# Reading a nanobody interface, substitution by substitution

An arginine stands out on one helix of our target, a Cro/CI family transcriptional regulator from Comamonadaceae. It offers a binder both a positive charge and a long hydrocarbon stem, close to a pair of aromatic residues and a loop carrying a glutamate.

The target sequence: MKPSALLAYFGSQAAIARTLGCSQPSVNEWFEKDSVPEGRQYQAQLATNGELVADRPADRAAALGLSPGGAAHCLSPSVSEGAHA

The starting nanobody (VHH): EVKLVESGGGLVQPGGSLRLSCAASGSTETPNRMGWYRQTPGKQRDLVADILKFGFPDYGDSVKGRFTISRDNTKNTVYLQMNSLKPEDTAVYYCYGYFYGFRNYWGQGTQVTVSS

Structure prediction before any mutation:
Amino acid sequence: MKPSALLAYFGSQAAIARTLGCSQPSVNEWFEKDSVPEGRQYQAQLATNGELVADRPADRAAALGLSPGGAAHCLSPSVSEGAHA
Amino acid sequence: EVKLVESGGGLVQPGGSLRLSCAASGSTETPNRMGWYRQTPGKQRDLVADILKFGFPDYGDSVKGRFTISRDNTKNTVYLQMNSLKPEDTAVYYCYGYFYGFRNYWGQGTQVTVSS
Repeated sequence: MKPSALLAYFGSQAAIARTLGCSQPSVNEWFEKDSVPEGRQYQAQLATNGELVADRPADRAAALGLSPGGAAHCLSPSVSEGAHA
Repeated sequence: EVKLVESGGGLVQPGGSLRLSCAASGSTETPNRMGWYRQTPGKQRDLVADILKFGFPDYGDSVKGRFTISRDNTKNTVYLQMNSLKPEDTAVYYCYGYFYGFRNYWGQGTQVTVSS
């Protein structure tokens, strides 16, 4: 998300700072750069129950000019049919 | 038109308890943030407590551990449980509501007096 989305959701830079546990000068720097640090984006996503969504790693990599390449998915292939819990 | 209506203020002895309530009416939208500020004569309003739509309470330092904020989104109502009250808690308590997109509302205030 962008700093403007935080501002509209939380109402003020002071409210953003209180909610995320950071200084208001730090929040102001995000508005100057038009960028929210990755960790702070995840904090905001949690605080808003997903009504604000952090930028995806692929979208961040694409924005930096990096290849979105090579997801080595070490996922277990067992989506068990009929499995409970 | 959104209105905030406070209730539950009054006179209580030191060490006593009160429970404040504030209901937002005039909208079906759930406020993103609701809470309480307090003011003594000649001073600015200070944050007592607030809470986001889905939780995450925050408290002023002087009330941590004594006050508990909660909300019921089905009633657009915020509650403040005030325990172990001290004379220093004497103030007018204002309900506050923030709706998405910079729509801010204040209640008319309710007096809380802690005195023997």

All structures and binding outcomes here are computed, and none is measured. Numbering runs sequentially along each chain and follows no antibody scheme.

At the start, the binder's CDR2 loop reaches target Arg18 and the stretch from Leu46 to Glu51. CDR3 covers target Leu7 to Gly11, and CDR1 touches target Tyr9 and Thr19. Every substitution is in the binder, and each variant is compared with the reference, the best design so far.

## F54R

Problem: What is the verdict on F54R?

Solution: Strongly detrimental, by prediction. Binder Phe54 rests against target Thr48, Asn49 and Glu51. Arginine could in principle pair with that glutamate, but no reliable pose emerges, which suggests the ring matters more than an added charge.

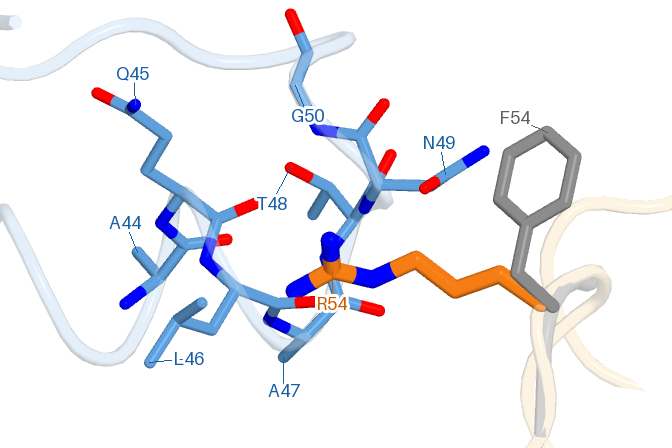
F54R overlaid on the reference pose, with the old side chain gray, the new one orange, and target residues, including Thr48 and Asn49, blue. Dashes in these pictures mark polar contacts in a single prediction; the text goes by what most predictions agree on, which may be fewer bonds.

## D58E

Problem: What happens to binding if we go with D58E?

Solution: Predicted binding gets much weaker. Binder Asp58 forms a salt bridge with target Arg18, and with glutamate the complex becomes uncertain. The charge is the same, so the extra carbon may put it in an awkward place.

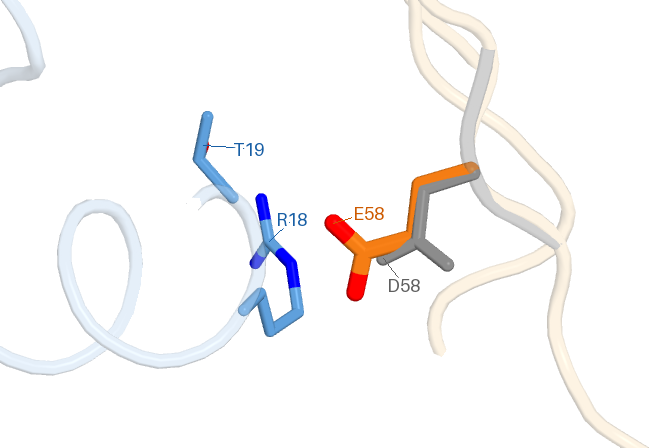
D58E overlaid on the reference pose, beside target Arg18 and Thr19.

## R33Y, K53H, Y98F and Y100A

Problem: Does binding drop with R33Y, K53H, Y98F and Y100A?

Solution: Yes, it is predicted to drop sharply. In the reference, binder Arg33 hydrogen-bonds to target Thr19, Lys53 pairs with target Glu51, Tyr98 bonds to the target's Ala8 backbone, and Tyr100 covers target Ala8 and Tyr9. The variant has no dependable pose, and the blame cannot be divided.

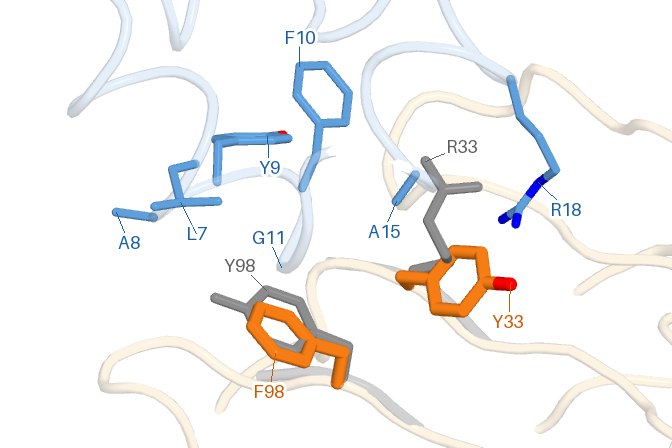
Y98F and R33Y overlaid on the reference pose, near target Ala8, Phe10 and Arg18.

## L52Y

Problem: Is binding gained or reduced with L52Y?

Solution: Greatly reduced, in the model. Binder Leu52, in CDR2, nestles against target Phe10 and Ala47. Tyrosine leaves the placement unresolved, perhaps because its bulky, polar-tipped ring does not fit this nonpolar spot.

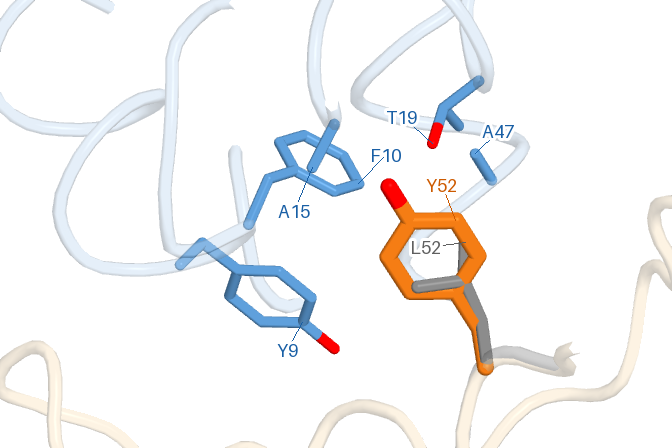
L52Y overlaid on the reference pose, near target Phe10 and Ala47.

## R33G

Problem: What is the verdict on R33G?

Solution: About neutral, by prediction, so the reference keeps Arg33. Glycine gives up this CDR1 residue's hydrogen bond to target Thr19 but also removes a positive charge near target Arg18, and the effects may cancel. Binder Leu52 trades target Ala47 for Thr19, while binder Leu47 and Phe56 lose touch with target Arg18 and Leu46, respectively.

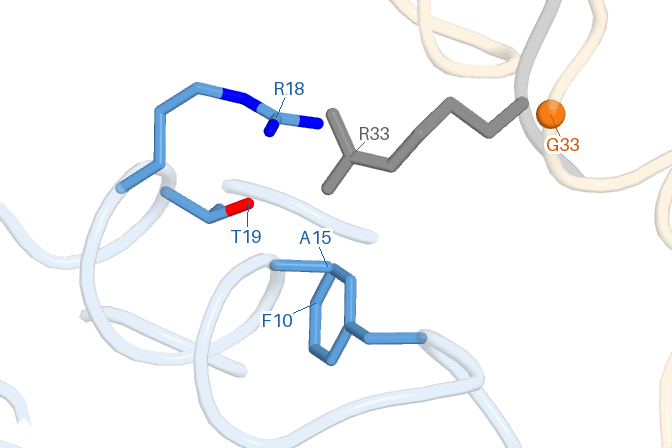
R33G with target Phe10, Ala15, Arg18 and Thr19.

## N104D

Problem: What happens to binding with N104D?

Solution: It is expected to weaken severely. Binder Asn104, in CDR3, has no stable contact with the target, yet aspartate leaves the nanobody without a clear pose. The contacts do not explain this.

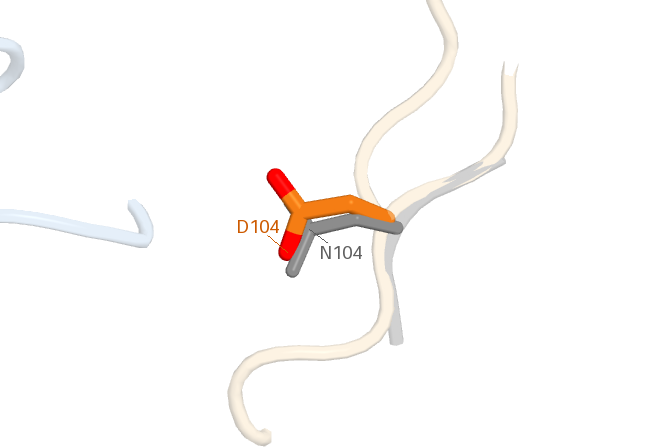
N104D overlaid on the reference pose, with no target residue near enough to draw.

## L52T

Problem: Judge the L52T variant: does binding drop?

Solution: Yes, computed binding drops steeply, and no convincing complex forms. Threonine is shorter and more polar than leucine, so it probably cannot fill the space against target Phe10 and Ala47.

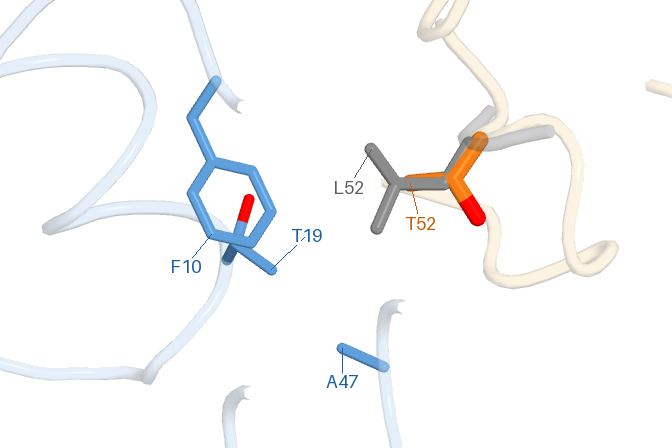
L52T overlaid on the reference pose, near target Phe10, Thr19 and Ala47.

## Y98M

Problem: Is binding gained or reduced with Y98M?

Solution: Much reduced, in the prediction. Binder Tyr98, in CDR3, lies across target Ala8 to Gly11 and hydrogen-bonds to the Ala8 backbone. Methionine has neither the flat ring nor the hydroxyl, which may be why the pose becomes unreliable.

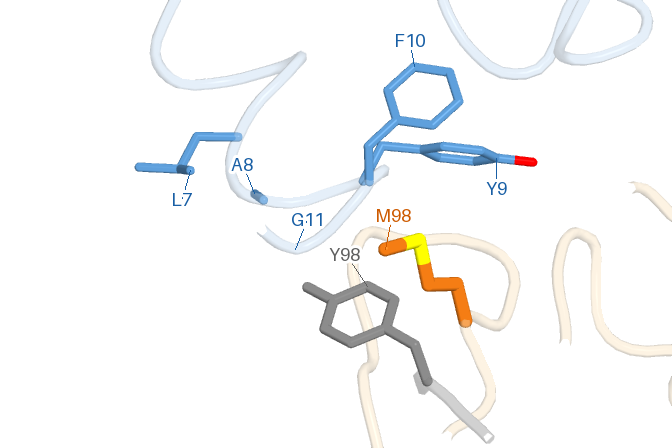
Y98M beside target Leu7 to Gly11.

## D50E

Problem: What is the verdict on D50E?

Solution: Beneficial, by prediction, and this variant becomes the reference. Binder Glu50, in CDR2, keeps the salt bridge that aspartate makes with target Arg18. Binder Arg33 leaves target Thr19 to hydrogen-bond with the target's Phe10 backbone and lean on Phe10 and Ala15, while framework Leu47 loses contact with target Arg18. The longer acid may hold the bridge while letting its neighbors settle better.

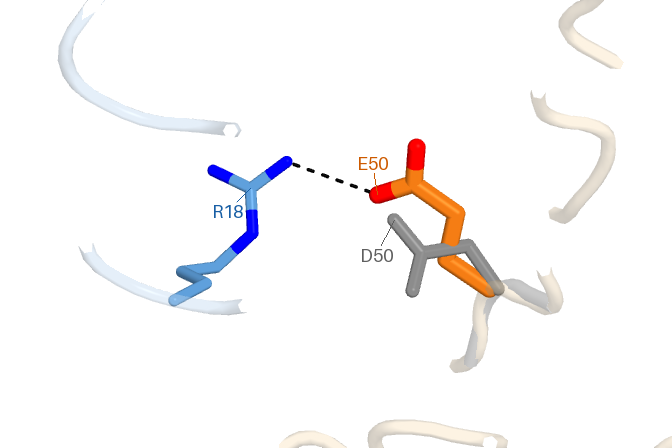
D50E beside target Arg18.

## G101S

Problem: What happens to binding if we go with G101S?

Solution: Modelled binding gets far weaker. Binder Gly101, in CDR3, makes a backbone-to-backbone hydrogen bond with target Ala8, whereas serine makes no lasting contact. The loop may need glycine's flexibility or small size to get this close.

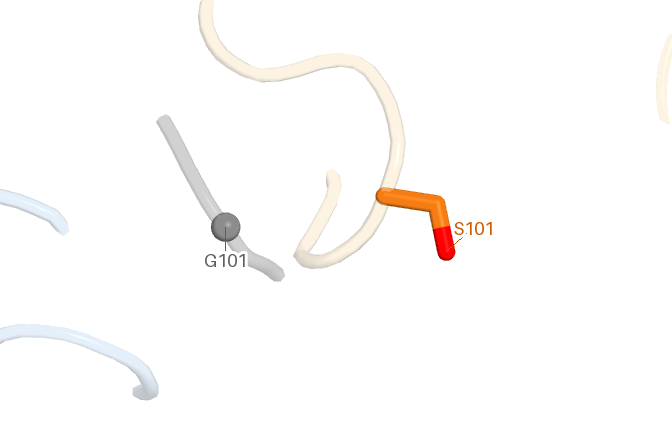
G101S with the reference binder overlaid on the new pose and no target residue near enough to draw.

## L52N, F54H, Y98H and F102L

Problem: Does binding drop with L52N, F54H, Y98H and F102L?

Solution: Yes, heavily, in the model. Binder Leu52 and Phe54 supply CDR2's contacts around target Phe10 and Ala47 to Glu51, while binder Tyr98 and Phe102 cover target Leu7 to Gly11. Smaller or more polar replacements plausibly erode both patches. No trustworthy pose remains, and no single cause is isolated.

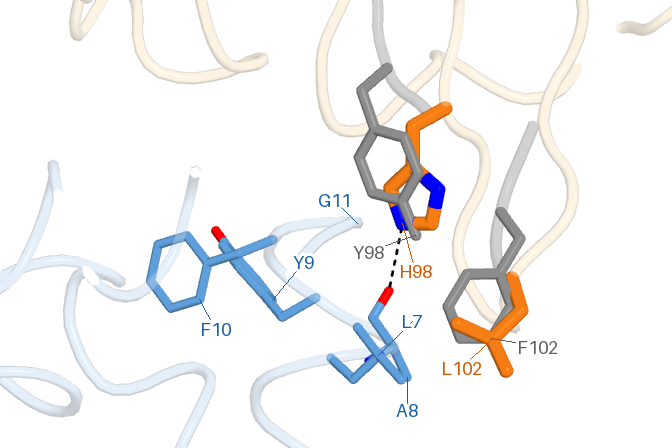
Y98H and F102L beside target Leu7 to Gly11.

## T30I, F54Y, D58M and Y100F

Problem: Is binding gained or reduced with T30I, F54Y, D58M and Y100F?

Solution: Gained, by prediction, and all four join D50E in the reference. Binder Tyr54 keeps a ring against target Asn49 and Glu51, loses Thr48 and adds a hydrogen bond to Glu51. Binder Met58 replaces a salt bridge with packing against target Arg18, a trade that may work because binder Glu50 still answers the charge.

Binder Phe100 covers target Ala8 and Tyr9 as tyrosine does, and position 30 has no regular contact before or after. Binder Leu47 returns to target Arg18, and Phe56 exchanges target Leu46 for Thr19. The credit belongs to the set.

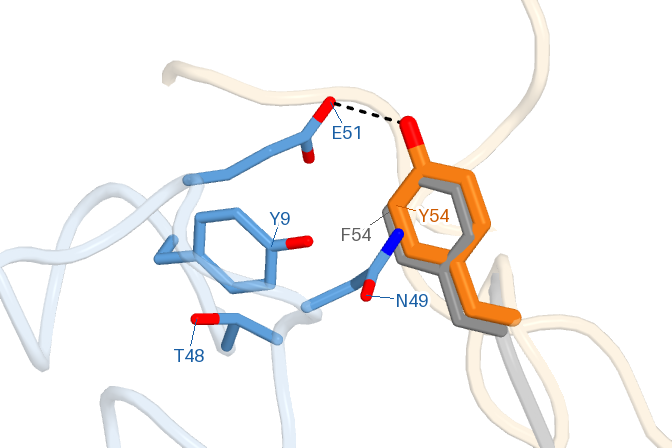
F54Y with target Tyr9, Thr48, Asn49 and Glu51.

## N32W

Problem: What is the verdict on N32W?

Solution: Highly detrimental, as computed. Binder Asn32, in CDR1, touches target Tyr9 and hydrogen-bonds to its backbone. Tryptophan yields no settled pose, probably because its large ring cannot stand in for a small amide.

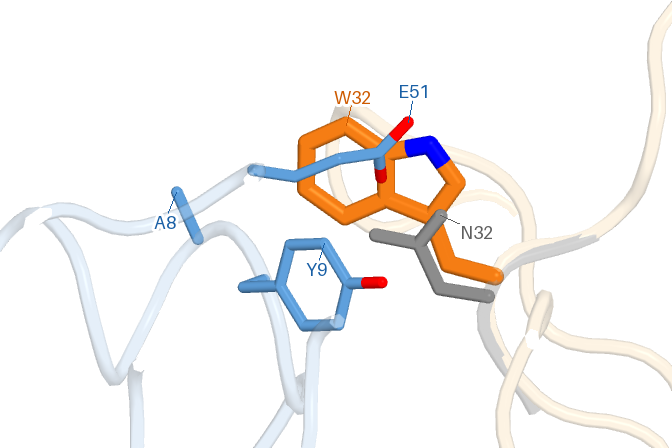
N32W near target Ala8, Tyr9 and Glu51.

## N32Y, Y54F, F56M and F102S

Problem: What happens to binding with N32Y, Y54F, F56M and F102S?

Solution: Predicted binding falls a long way, and the pose is uncertain. The binder loses the Asn32 amide at target Tyr9, the Tyr54 hydroxyl at target Glu51, the Phe56 ring on target Thr19 and Ala47, and the Phe102 ring on target Leu7, Ala8 and Gly11. Any of these could contribute.

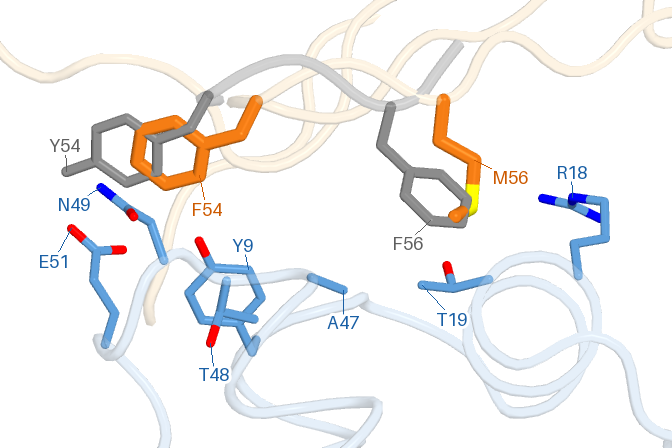
Y54F and F56M near target Thr19, Ala47, Asn49 and Glu51.

## N32T, R33K, L52N and Y98H

Problem: Judge N32T, R33K, L52N and Y98H together: does binding drop?

Solution: Yes, the model shows a large drop. Binder Asn32, Arg33 and Tyr98 hydrogen-bond to the target backbone at Tyr9, Phe10 and Ala8, respectively, and Leu52 sits against target Phe10. The variant cannot be placed reliably, perhaps because such bonds depend on exact side-chain reach.

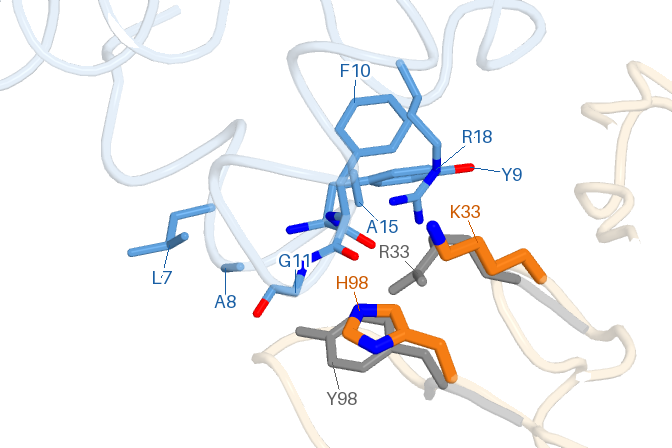
R33K and Y98H overlaid on the reference pose, near target Ala8, Phe10 and Ala15.

## L52F

Problem: Is binding gained or reduced with L52F?

Solution: Sharply reduced, by prediction. Phenylalanine keeps leucine's contacts with target Phe10 and Ala47 and adds Tyr9 and Thr48, but the nanobody moves. Binder Lys53, Phe56 and Tyr98 lose their packing against target Glu51, Thr19 and Ala8, respectively. The bigger ring seems to gain local contact at its neighbors' expense.

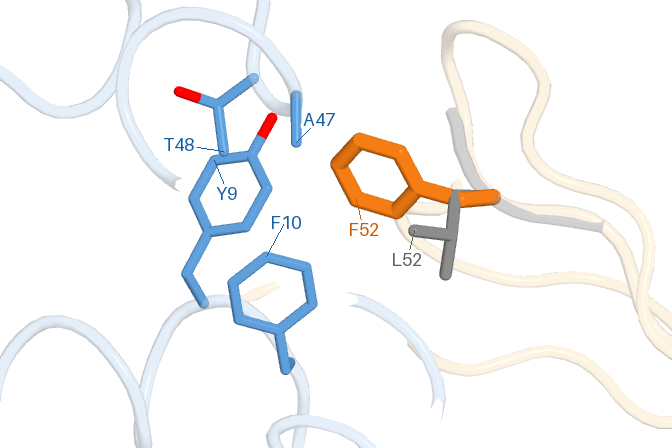
L52F with the reference binder overlaid on the new pose, near target Tyr9, Phe10, Ala47 and Thr48.

## R33D, E50D, M58D and Y98F

Problem: What is the verdict on R33D, E50D, M58D and Y98F?

Solution: Very detrimental, in the model. Three aspartates near target Arg18 might look complementary, yet no credible pose results. The binder gives up Arg33's hold on target Phe10, Glu50's reach, Met58's packing and Tyr98's hydroxyl, and the clustered acids may also repel one another.

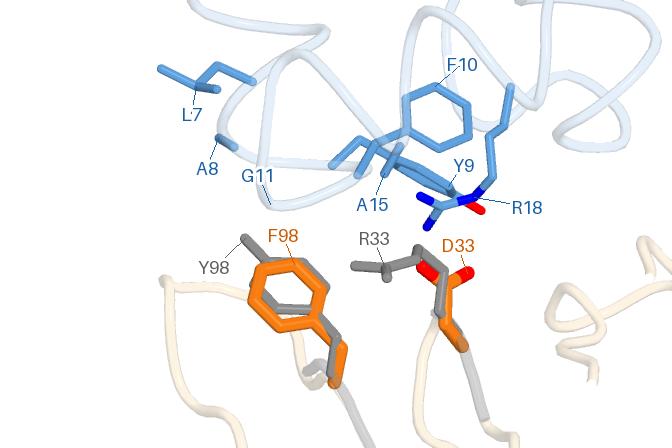
Y98F and R33D overlaid on the reference pose, near target Ala8, Phe10 and Arg18.

## N32M, M58K, Y98N and G101L

Problem: What happens to binding with N32M, M58K, Y98N and G101L?

Solution: It is expected to be far weaker, with the placement left in doubt. Binder Asn32, Tyr98 and Gly101 all bond to the target backbone at Ala8 or Tyr9, and all are replaced. Lys58 also puts a positive charge where methionine touches target Arg18. Their separate effects are unknown.

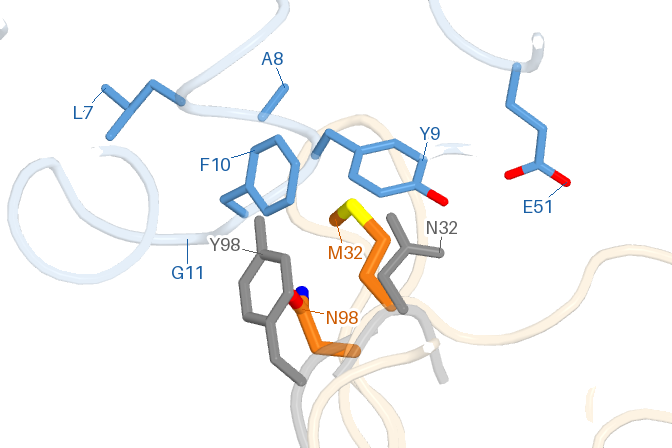
Y98N and N32M near target Leu7 to Gly11 and Glu51.

## E50Q

Problem: Judge the E50Q variant: does binding drop?

Solution: Yes, predicted binding plunges. Glutamine is about the size of binder Glu50 but cannot form its salt bridge with target Arg18, and the complex becomes ill-defined. The charge itself appears to matter.

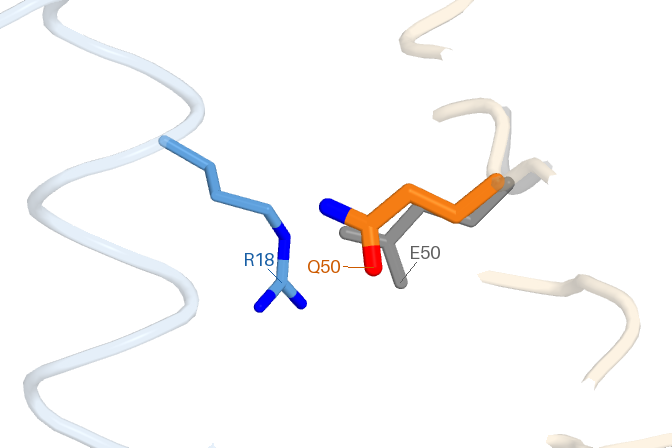
E50Q overlaid on the reference pose, beside target Arg18.

## The final design

The best design overall carries T30I, D50E, F54Y, D58M and Y100F. It is predicted to bind far better than the starting nanobody, though confidence in its modelled interface is only moderate.

Its sequence: EVKLVESGGGLVQPGGSLRLSCAASGSTEIPNRMGWYRQTPGKQRDLVAEILKYGFPMYGDSVKGRFTISRDNTKNTVYLQMNSLKPEDTAVYYCYGYFFGFRNYWGQGTQVTVSS

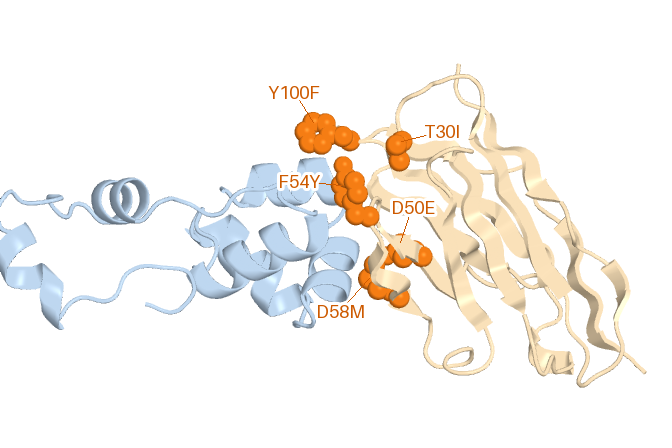
The final complex, with the target pale blue, the binder pale orange and the side chains that differ from the start as orange spheres.

## What this target wants

At target Arg18, the predictions favor a glutamate at binder position 50 over either aspartate or glutamine. Binder Leu47 and Met58 add nonpolar contact there, although Met58 is supported only as part of a group.

Along target Leu7 to Gly11, they favor hydrogen bonds to the backbone from a small amide at binder position 32, tyrosine at 98 and glycine at 101, flanked by aromatic rings at 100 and 102. Binder Arg33 joins in, though it appears dispensable in the starting design. Against target Phe10 and Ala47 they favor leucine at binder position 52, and near target Glu51 an aromatic ring at 54 beside Lys53.

The changes to avoid, on these predictions, are larger or more polar residues at binder position 52, arginine at 54, glutamate at 58, tryptophan at 32, methionine at 98, serine at 101 and, for reasons the contacts leave open, aspartate at 104.